Q: A lone proline sits among glycine-rich loops and arginines at this site on Wohlfahrtiimonas molybdenum cofactor guanylyltransferase.

The target is: MSRIIGLILSGGAGSRLGGVNKGLVDIAGKPLAAHVYDRLAPQVDAVYLSANHDQAAYRNICANIIEDQPEFYRDGPLAGLHSLIPYVDADDLIQVVTCDAPLLPRDLVAVQQDYLRAHQLDAVWPSDGERDHYGVLMVKGRCLPELTQLLKDQKRRIRDFLTQMNSGAVPFADPTAFINGNDSAALERIATILKDKTC

The starting nanobody binder is: QVQLVESGGGLVRTGGSLRLSCAASGSINGFFLFKWYRQAPGLQREWIATIGDGEDSDYASSVEGRFTGSRENEETVYLYLNNLEPEDTAVYYCEVEDLFEDDPYWGQGTQVTVSS

Predicted structure:
Amino acid sequence: MSRIIGLILSGGAGSRLGGVNKGLVDIAGKPLAAHVYDRLAPQVDAVYLSANHDQAAYRNICANIIEDQPEFYRDGPLAGLHSLIPYVDADDLIQVVTCDAPLLPRDLVAVQQDYLRAHQLDAVWPSDGERDHYGVLMVKGRCLPELTQLLKDQKRRIRDFLTQMNSGAVPFADPTAFINGNDSAALERIATILKDKTC
Amino acid sequence: QVQLVESGGGLVRTGGSLRLSCAASGSINGFFLFKWYRQAPGLQREWIATIGDGEDSDYASSVEGRFTGSRENEETVYLYLNNLEPEDTAVYYCEVEDLFEDDPYWGQGTQVTVSS
């Protein structure tokens, strides 16, 4: 029986701004990563959170914390995805999200799964007509073992992984659903939308 | 949107040293990768360094042992240019890559000129 496994990526190899992990910054009453968890958890069978730092704080948000393998420590988002390999089966679907996208559609996983199946794809990501959002990636579990050689070849970008398989973009109409909290204006917009409760 | 500010270029004699800096603003994402490139007159832009965490930086063979990269924080990196030679004369560029977006950001470059 195949499962849908969620993966929240909390951070990369760089240092944290002011000693505070981005996912742990409070927005509208709780951590950014907690907003992401609340959007993702109802749509999947289990959620893992990838974090190389602040694991105790992240455990208050998600019970399943994983770290990069020592060989690929701090090697970017592909290292985080690689760390999930022991916990997934080939027939599982994996929904990757970043910890700074708290407005994910509540039907994200269903829409991406339907599209992936209908088009016989190995991986999909949302496109809002302006941008492709590779940080919101759905991929088959059978594709993850290829990460080992990519990381040994020092490939780091999500797109380096995606060129290995049949992949495509899924149309989504609302670009605000995929706003990252990566500047003060974006954080203010996110806080306003979250307080509106209609999303 | 990431804004880049490069500085530290200038005129220096052979054997001299400079420190280049690159400051990125508008992002708190820990998935950025900083790289240094240079472009000598009439040549293609060449990669010279990828800035890691601590001692985790990679260098092109042409500059290894002479150039050292470091990261001050998530937003600022340095490139220390030591034992400069006339062949190091180039415009030096900082590049920031978002590993989830294949959308690199580039600075305007800072000129380094090494005189005999």
């Amino acid at each position: 029986m195949s499962r849908i496994i969620g993966l929240i990526l909390s951070g990369g190899a760089g240092s944290r701004l002011g000693g505070v992990n981005k996912g742990l910054v409070d927005i509208a009453g709780k951590p950014l990563a907690a907003h992401v968890y609340d959007r993702l958890a109802p749509q999947v069978d289990a959620v893992y959170l990838s974090a190389n730092h602040d694991q105790a704080a992240y455990r208050n948000i998600c019970a399943n914390i994983i770290e990069d393998q020592p060989e690929f420590y701090r090697d970017g988002p592909l290292a985080g995805l690689h760390s999930l390999i022991p916990y997934v089966d080939a027939d599982d679907l994996i929904q990757v999200v970043t910890c700074d996208a708290p407005l994910l559609p509540r039907d994200l996983v269903a829409v991406q799964q339907d599209y992936l199946r209908a088009h016989q794809l190995d991986a999909v990501w949302p496109s809002d007509g302006e941008r492709d959002h590779y940080g919101v990636l759905m991929v088959k579990g059978r594709c993850l073992p290829e990460l080992t050689q990519l990381l040994k070849d020092q490939k780091r970008r999500i797109r380096d992984f995606l060129t290995q398989m049949n992949s495509g973009a899924v149309p989504f109409a609302d670009p605000t659903a995929f706003i990252n909290g990566n500047d003060s204006a974006a954080l203010e917009r996110i806080a306003t939308i979250l307080k509106d409760k209609t999303c | 949107q990431v804004q880049l500010v490069e500085s530290g270029g200038g005129l220096v004699r052979t054997g001299g040293s400079l420190r280049l800096s690159c400051a990125a603003s508008g992002s708190i994402n820990g998935f950025f990768l900083f790289k240094w490139y240079r472009q000598a007159p009439g040549l293609q832009r060449e990669w010279i360094a990828t800035i890691g965490d601590g001692e985790d930086s990679d260098y092109a063979s042409s500059v290894e042992g002479r150039f050292t990269g470091s990261r001050e924080n998530e937003e600022t990196v340095y490139l220390y240019l030591n034992n400069l030679e006339p062949e190091d004369t180039a415009v030096y560029y900082c590049e920031v890559e978002d590993l989830f977006e294949d959308d690199p950001y580039w600075g305007q470059g800072t000129q380094v000129t090494v005189s005999s």

How should I read the comparisons?

A: The structures and binding effects, however plausible, are computed rather than measured. Each candidate modifies the incumbent, the best design so far. Numbering is sequential along each chain, not by antibody convention.

Q: Binder Glu55, in CDR2, has no stable target contact. Would you expect glutamate 55 to glycine to destabilise the complex?

A: No, stability likely stays the same, so the incumbent stands. Glycine finds no partner either.

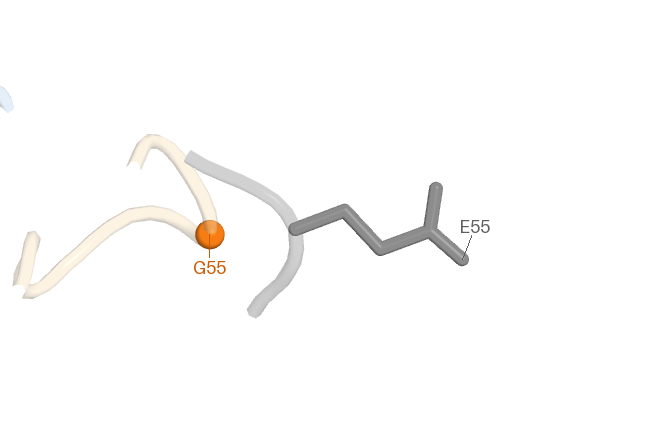
Binder glutamate 55 to glycine, old side chain gray and new orange, with no target residue (blue in close-ups) near enough to draw. Here and below, any dashes link polar atoms that lie close in one sampled model; the text counts only contacts that most of the models share.

Q: Binder Gly30 hydrogen-bonds to target Gly12 through their backbones; binder Gly54 and Asp103 lack regular partners. How would glycine 30 to leucine, glycine 54 to aspartate and aspartate 103 to valine fare?

A: Likely better, and this becomes the incumbent. Leu30 rests against target Ser10, Ser15, Thr98 and Cys99, with backbone hydrogen bonds to Ala13 and Gly14. Asp54 forms a salt bridge with target Arg74, and Val103 grazes target Arg157. Filling space and pairing charges may both help, but their contributions are inseparable.

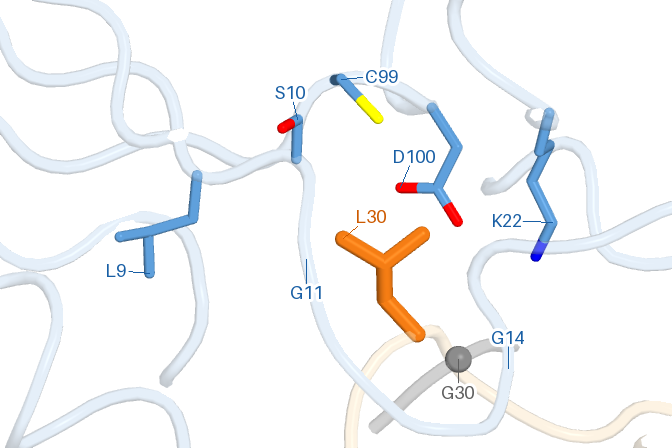
Binder glycine 30 to leucine, near target Ser10, Gly14 and Cys99.

Q: Alongside Leu30's contacts, binder Ser27 hydrogen-bonds to target Asp183 and Glu97 brushes target Arg157. Which direction does binding move with serine 27 to glutamate, leucine 30 to aspartate and glutamate 97 to aspartate?

A: Sharply downward in the prediction, so the incumbent stays. No reliable pose emerges. Burying a charge where leucine fitted is one plausible cause.

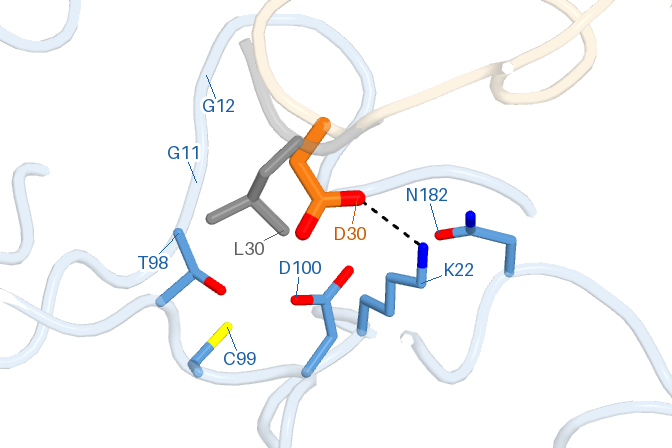
Binder leucine 30 to aspartate, near target Lys22, Thr98, Cys99 and Asp100.

Q: Binder Phe100, in CDR3, touches target Pro77, Thr98, Tyr134, Gly135 and Ile158. Would you keep or drop phenylalanine 100 to isoleucine?

A: Keep it as the incumbent; predicted binding improves. Ile100 packs only against target Ile158, while binder Ile28 gains a backbone hydrogen bond to target Lys22. The smaller side chain may let the loops settle better, though the contacts leave this uncertain.

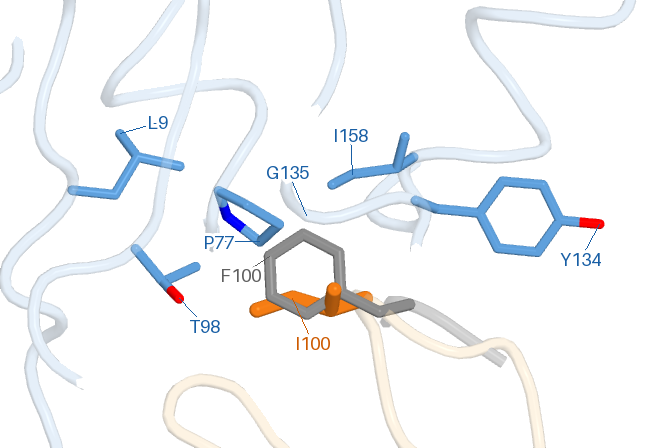
Binder phenylalanine 100 to isoleucine, near target Pro77, Tyr134 and Ile158.

Q: Binder Asp53, in CDR2, forms a salt bridge with target Arg74. Would aspartate 53 to glutamine destabilise the complex?

A: No, stability is likely unchanged, and the incumbent remains. Glutamine still lies against that arginine, and a hydrogen bond apparently compensates for the charge pair.

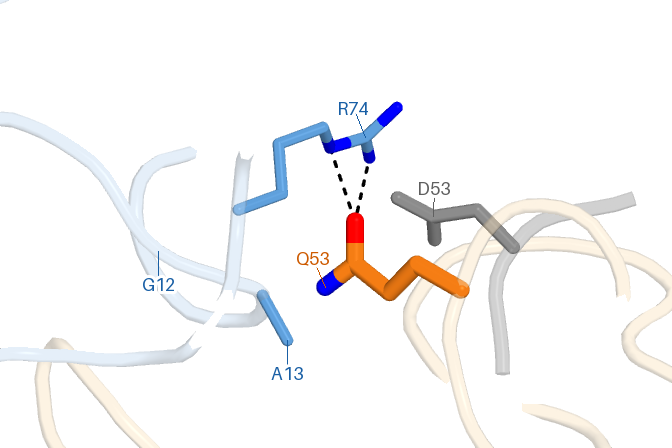
Binder aspartate 53 to glutamine, near target Gly12, Ala13 and Arg74.

Q: Binder Phe31, in CDR1, nestles against target Leu9, Gly11, Gly76 and Pro77. Were the binder to carry phenylalanine 31 to asparagine, how would it fare?

A: Likely far worse than the incumbent. Asparagine only skims that patch, the pose shifts, and binder Leu30 loses target Thr98 and Cys99. Glycines expose backbone that a flat ring can cover, which a small polar amide probably cannot.

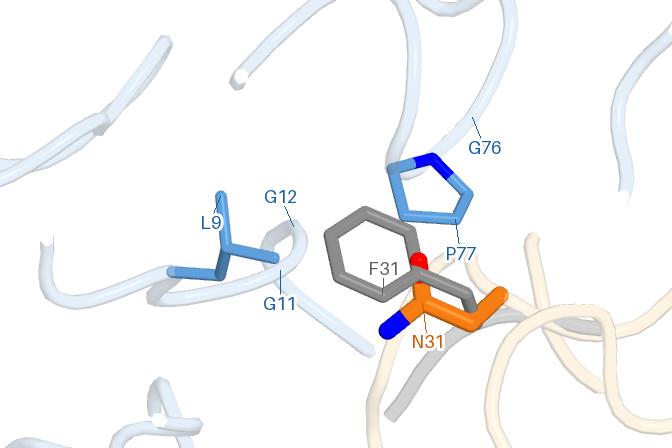
Binder phenylalanine 31 to asparagine, near target Leu9, Gly11, Gly76 and Pro77.

Q: Binder Ile28's backbone bonds to target Lys22, Glu101 pairs with target Arg131, and binder Ser57 has no lasting contact. Which way does binding move with isoleucine 28 to leucine, serine 57 to proline and glutamate 101 to aspartate?

A: Upward, as modelled, making this the incumbent. Binder Leu28 and Phe32 now meet target Leu17, Asp101 keeps the salt bridge, and Pro57 stays unengaged. Binder Asp53 gains packing with target Ala13 and a bridge to Arg16. The benefit may be a collective adjustment; no substitution is isolated.

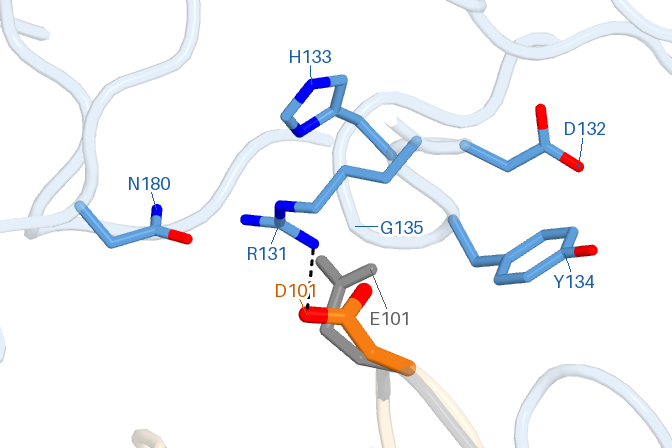
Binder glutamate 101 to aspartate, near target Arg131 and His133.

Q: Binder Asn29 lightly touches target Gly14, Asp100, Asn180 and Asn182; binder Gly52 and Glu55 are unengaged. Would you keep asparagine 29 to glycine, glycine 52 to phenylalanine and glutamate 55 to glycine?

A: Drop them; predicted binding suffers. Phe52 reaches target Arg156, but binder Leu28 and Leu30 trade contacts with target Leu17, Gly14 and Ser15 for Lys22. Glycine at 29 may loosen CDR1.

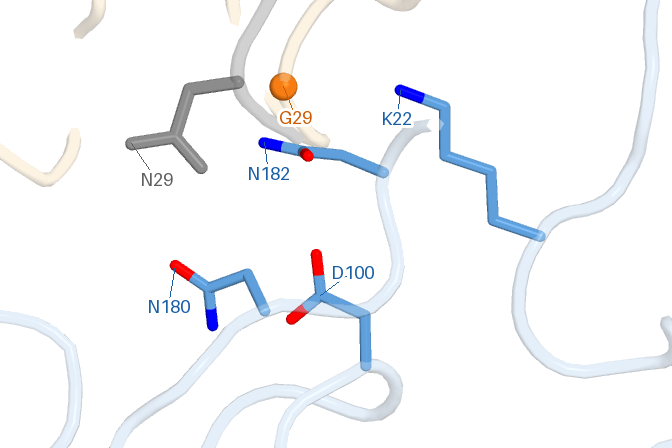
Binder asparagine 29 to glycine, near target Lys22, Asn180 and Asn182.

Q: Binder Pro104, in CDR3, has no consistent partner. Would you expect proline 104 to aspartate to destabilise the complex?

A: No, stability likely holds level, leaving the incumbent in place. Asp104 pairs with target Arg157, but lost contacts with target Leu17 and binder Asp53's broken bridge to target Arg16 may offset that.

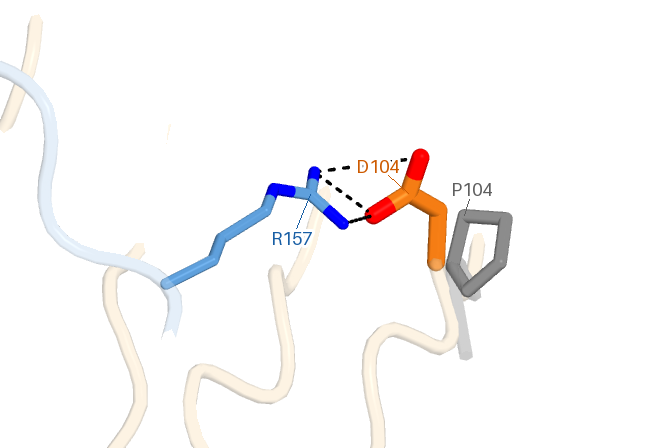
Binder proline 104 to aspartate, near target Arg157.

Q: Binder Asp53 touches target Ala13 and Arg74 and pairs with Arg16; binder Gly52 and Asp56 lack stable contacts. How would glycine 52 to phenylalanine, aspartate 53 to glutamine and aspartate 56 to proline fare?

A: Likely worse than the incumbent. Phe52 meets target Arg156, Gln53 retains only target Ala13, and Pro56 adds no contact. Target Arg16 loses its bridges to binder positions 53 and 74, a plausible cost.

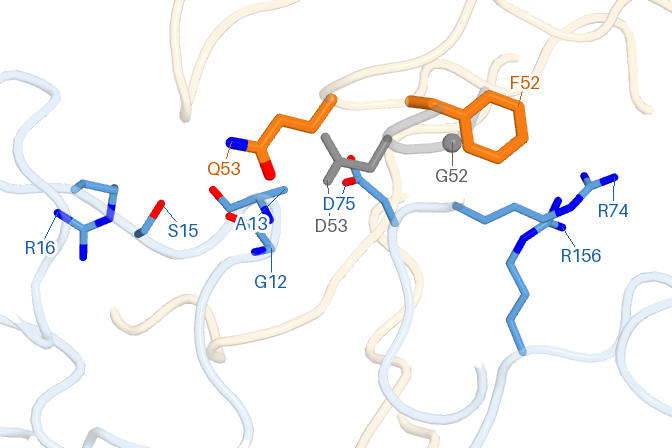
Binder aspartate 53 to glutamine and glycine 52 to phenylalanine, near target Arg16, Arg74 and Arg156.

Q: From those same Asp53 contacts, where does binding move with aspartate 53 to glutamine alone?

A: Downward, by prediction. Glutamine touches target Gly12 and hydrogen-bonds to Ala13's backbone, but makes no salt bridge. This substitution was neutral earlier, so the charge may matter more now that it faces target Arg16.

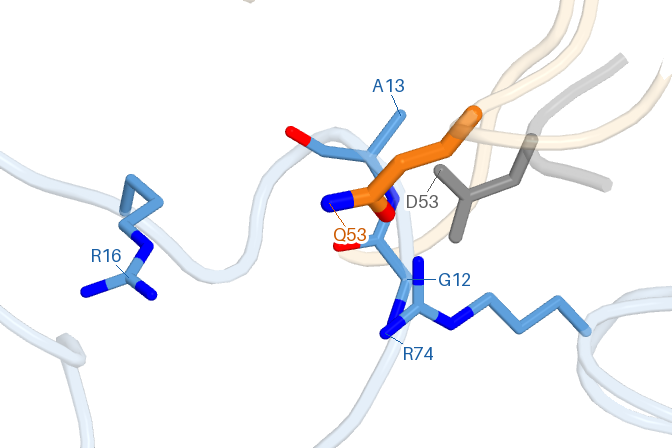
Binder aspartate 53 to glutamine, near target Ala13, Arg16 and Arg74.

Q: Binder Glu55 still has no steady partner. Would you keep glutamate 55 to glycine on this incumbent?

A: Either way; predicted binding doesn't shift, so Glu55 stays. Glycine remains unengaged, and binder Phe32 loses target Leu17 without apparent cost.

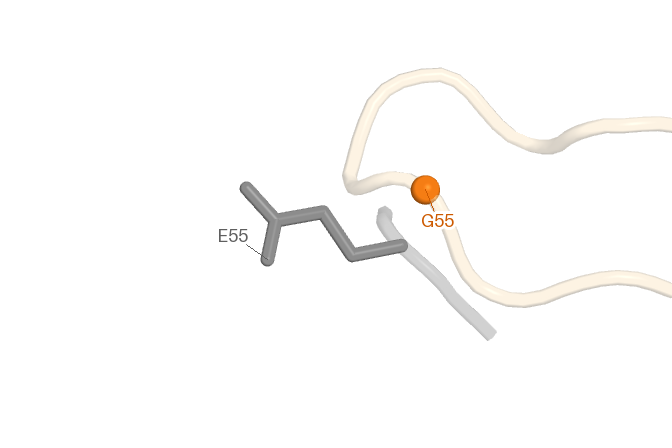
Binder glutamate 55 to glycine, with no target residue close enough to draw.

Q: Binder Phe32 covers target Ala13, Gly14 and Leu17. Binder Asp54 lies against target Arg74 near Asp75, and binder Ile100 against target Ile158. Would phenylalanine 32 to valine, aspartate 54 to glutamate and isoleucine 100 to leucine destabilise the complex?

A: Yes, it is likely destabilised. Val32 scarcely reaches the target, Glu54 disengages, and Leu100 moves to target Pro77. Lost aromatic coverage may contribute, though any of the three could be responsible.

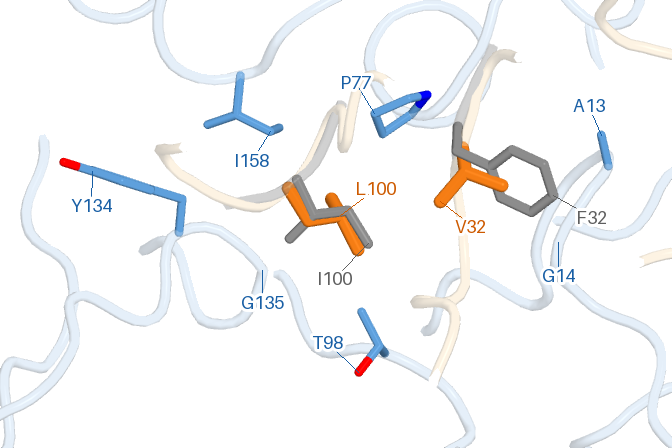
Binder isoleucine 100 to leucine and phenylalanine 32 to valine, near target Ala13, Pro77 and Ile158.

Q: With binder Asp53 still paired to target Arg16, how would aspartate 53 to tyrosine fare?

A: Likely worse than the incumbent. Tyrosine contacts target Gly12, Ala13 and Arg74 and hydrogen-bonds to Gly12's backbone, yet both bridges to target Arg16 vanish. As with glutamine, neutral contacts seem a poor replacement for charge here.

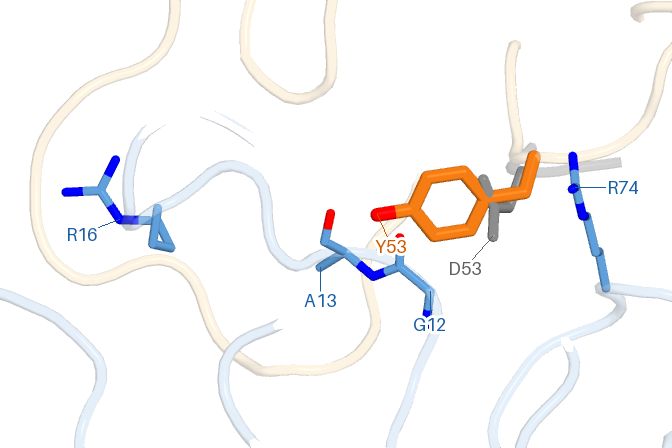
Binder aspartate 53 to tyrosine, near target Gly12, Arg16 and Arg74.

Q: Binder Phe31 covers the target's Pro77 patch, while binder Ile100 and Asp101 meet target Ile158 and Arg131. Which direction does binding take with phenylalanine 31 to leucine, isoleucine 100 to valine and aspartate 101 to tyrosine?

A: Steeply downward, as computed. Leu31 retains only target Pro77, Val100 keeps target Ile158, and Tyr101 exchanges the salt bridge for hydrogen bonds to target His133 and Asn180. Losing the ring fits the asparagine result, although the missing charge may also matter.

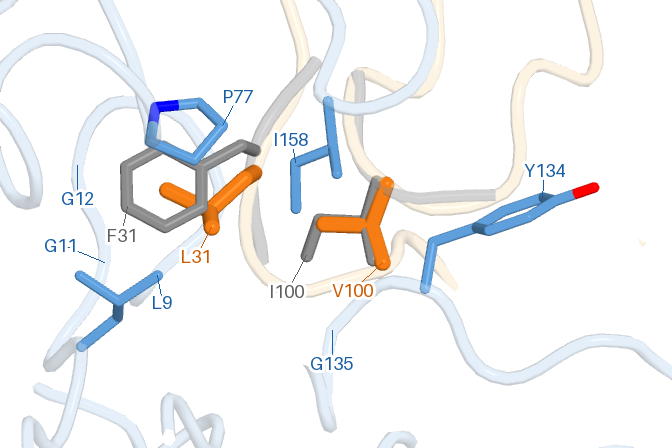
Binder phenylalanine 31 to leucine and isoleucine 100 to valine, near target Leu9, Pro77 and Ile158.

Q: Binder Glu97 and Asp102 both pair with target Arg157, and binder Phe32 covers the target's Ala13 region. Would you keep phenylalanine 32 to leucine, glutamate 97 to glutamine and aspartate 102 to tryptophan?

A: Drop them; predicted binding suffers badly. Without a trustworthy pose the cause is uncertain, but removing two acids beside an arginine could be costly.

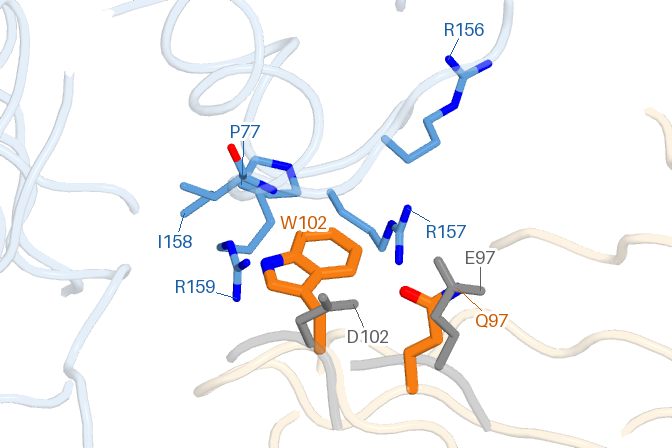
Binder aspartate 102 to tryptophan and glutamate 97 to glutamine, overlaid on the incumbent's pose near target Arg157 and Arg159.

Q: Binder Ser27 and Asp54 touch target Asn182 and Arg74 respectively; binder Leu33 lacks a regular partner. Would serine 27 to methionine, leucine 33 to valine and aspartate 54 to serine destabilise the complex?

A: Yes, likely so. Met27 grazes target Asn182 and Asp183, Val33 stays unengaged, and Ser54 gains a backbone hydrogen bond with target Arg74. Contacts with target Leu17 and Arg16 are lost, but similar losses accompanied the neutral Asp104 candidate, so they are an incomplete explanation.

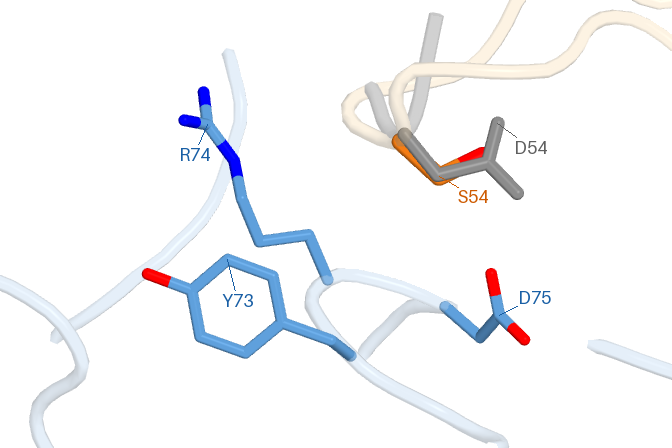
Binder aspartate 54 to serine, near target Tyr73, Arg74 and Asp75.

Q: Which design comes out best overall?

A: The one carrying Leu28, Leu30, Asp54, Pro57, Ile100, Asp101 and Val103. It is predicted to bind far better than the start, with a confidently modelled interface.

Its sequence is: QVQLVESGGGLVRTGGSLRLSCAASGSLNLFFLFKWYRQAPGLQREWIATIGDDEDPDYASSVEGRFTGSRENEETVYLYLNNLEPEDTAVYYCEVEDLIDDVPYWGQGTQVTVSS

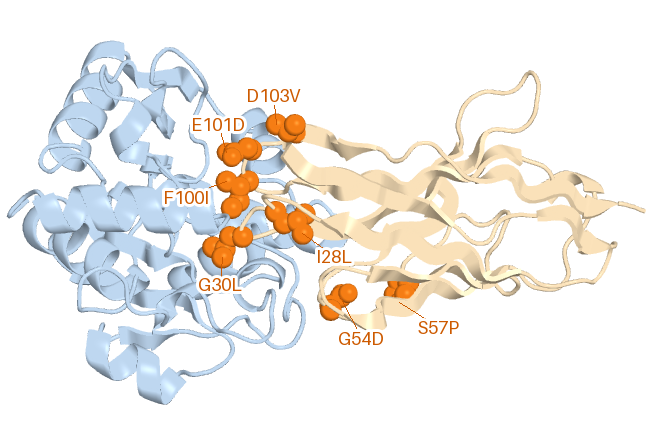
The final complex, target pale blue and binder pale orange, with side chains that differ from the start as orange spheres.

Q: What does this target want from a binder?

A: The predictions favor a hydrophobic centre bordered by acids. In binder CDR1, that means an aromatic Phe31 over the target's glycines and Pro77, supported by Leu28, Leu30 and Phe32, whose evidence comes from combined substitutions. In CDR3, Leu99 bonds to target Ile158's backbone, and isoleucine beats phenylalanine at 100 despite touching less.

Around that centre, they favor binder Asp53 and framework Glu74 facing target Arg16, binder Asp101 facing target Arg131, and binder Glu97 and Asp102 facing target Arg157. They argue against shrinking Phe31 or neutralising Asp53 in this arrangement and, less directly, against charging position 30 or stripping the CDR3 acids. An extra contact alone is no assurance of better predicted binding.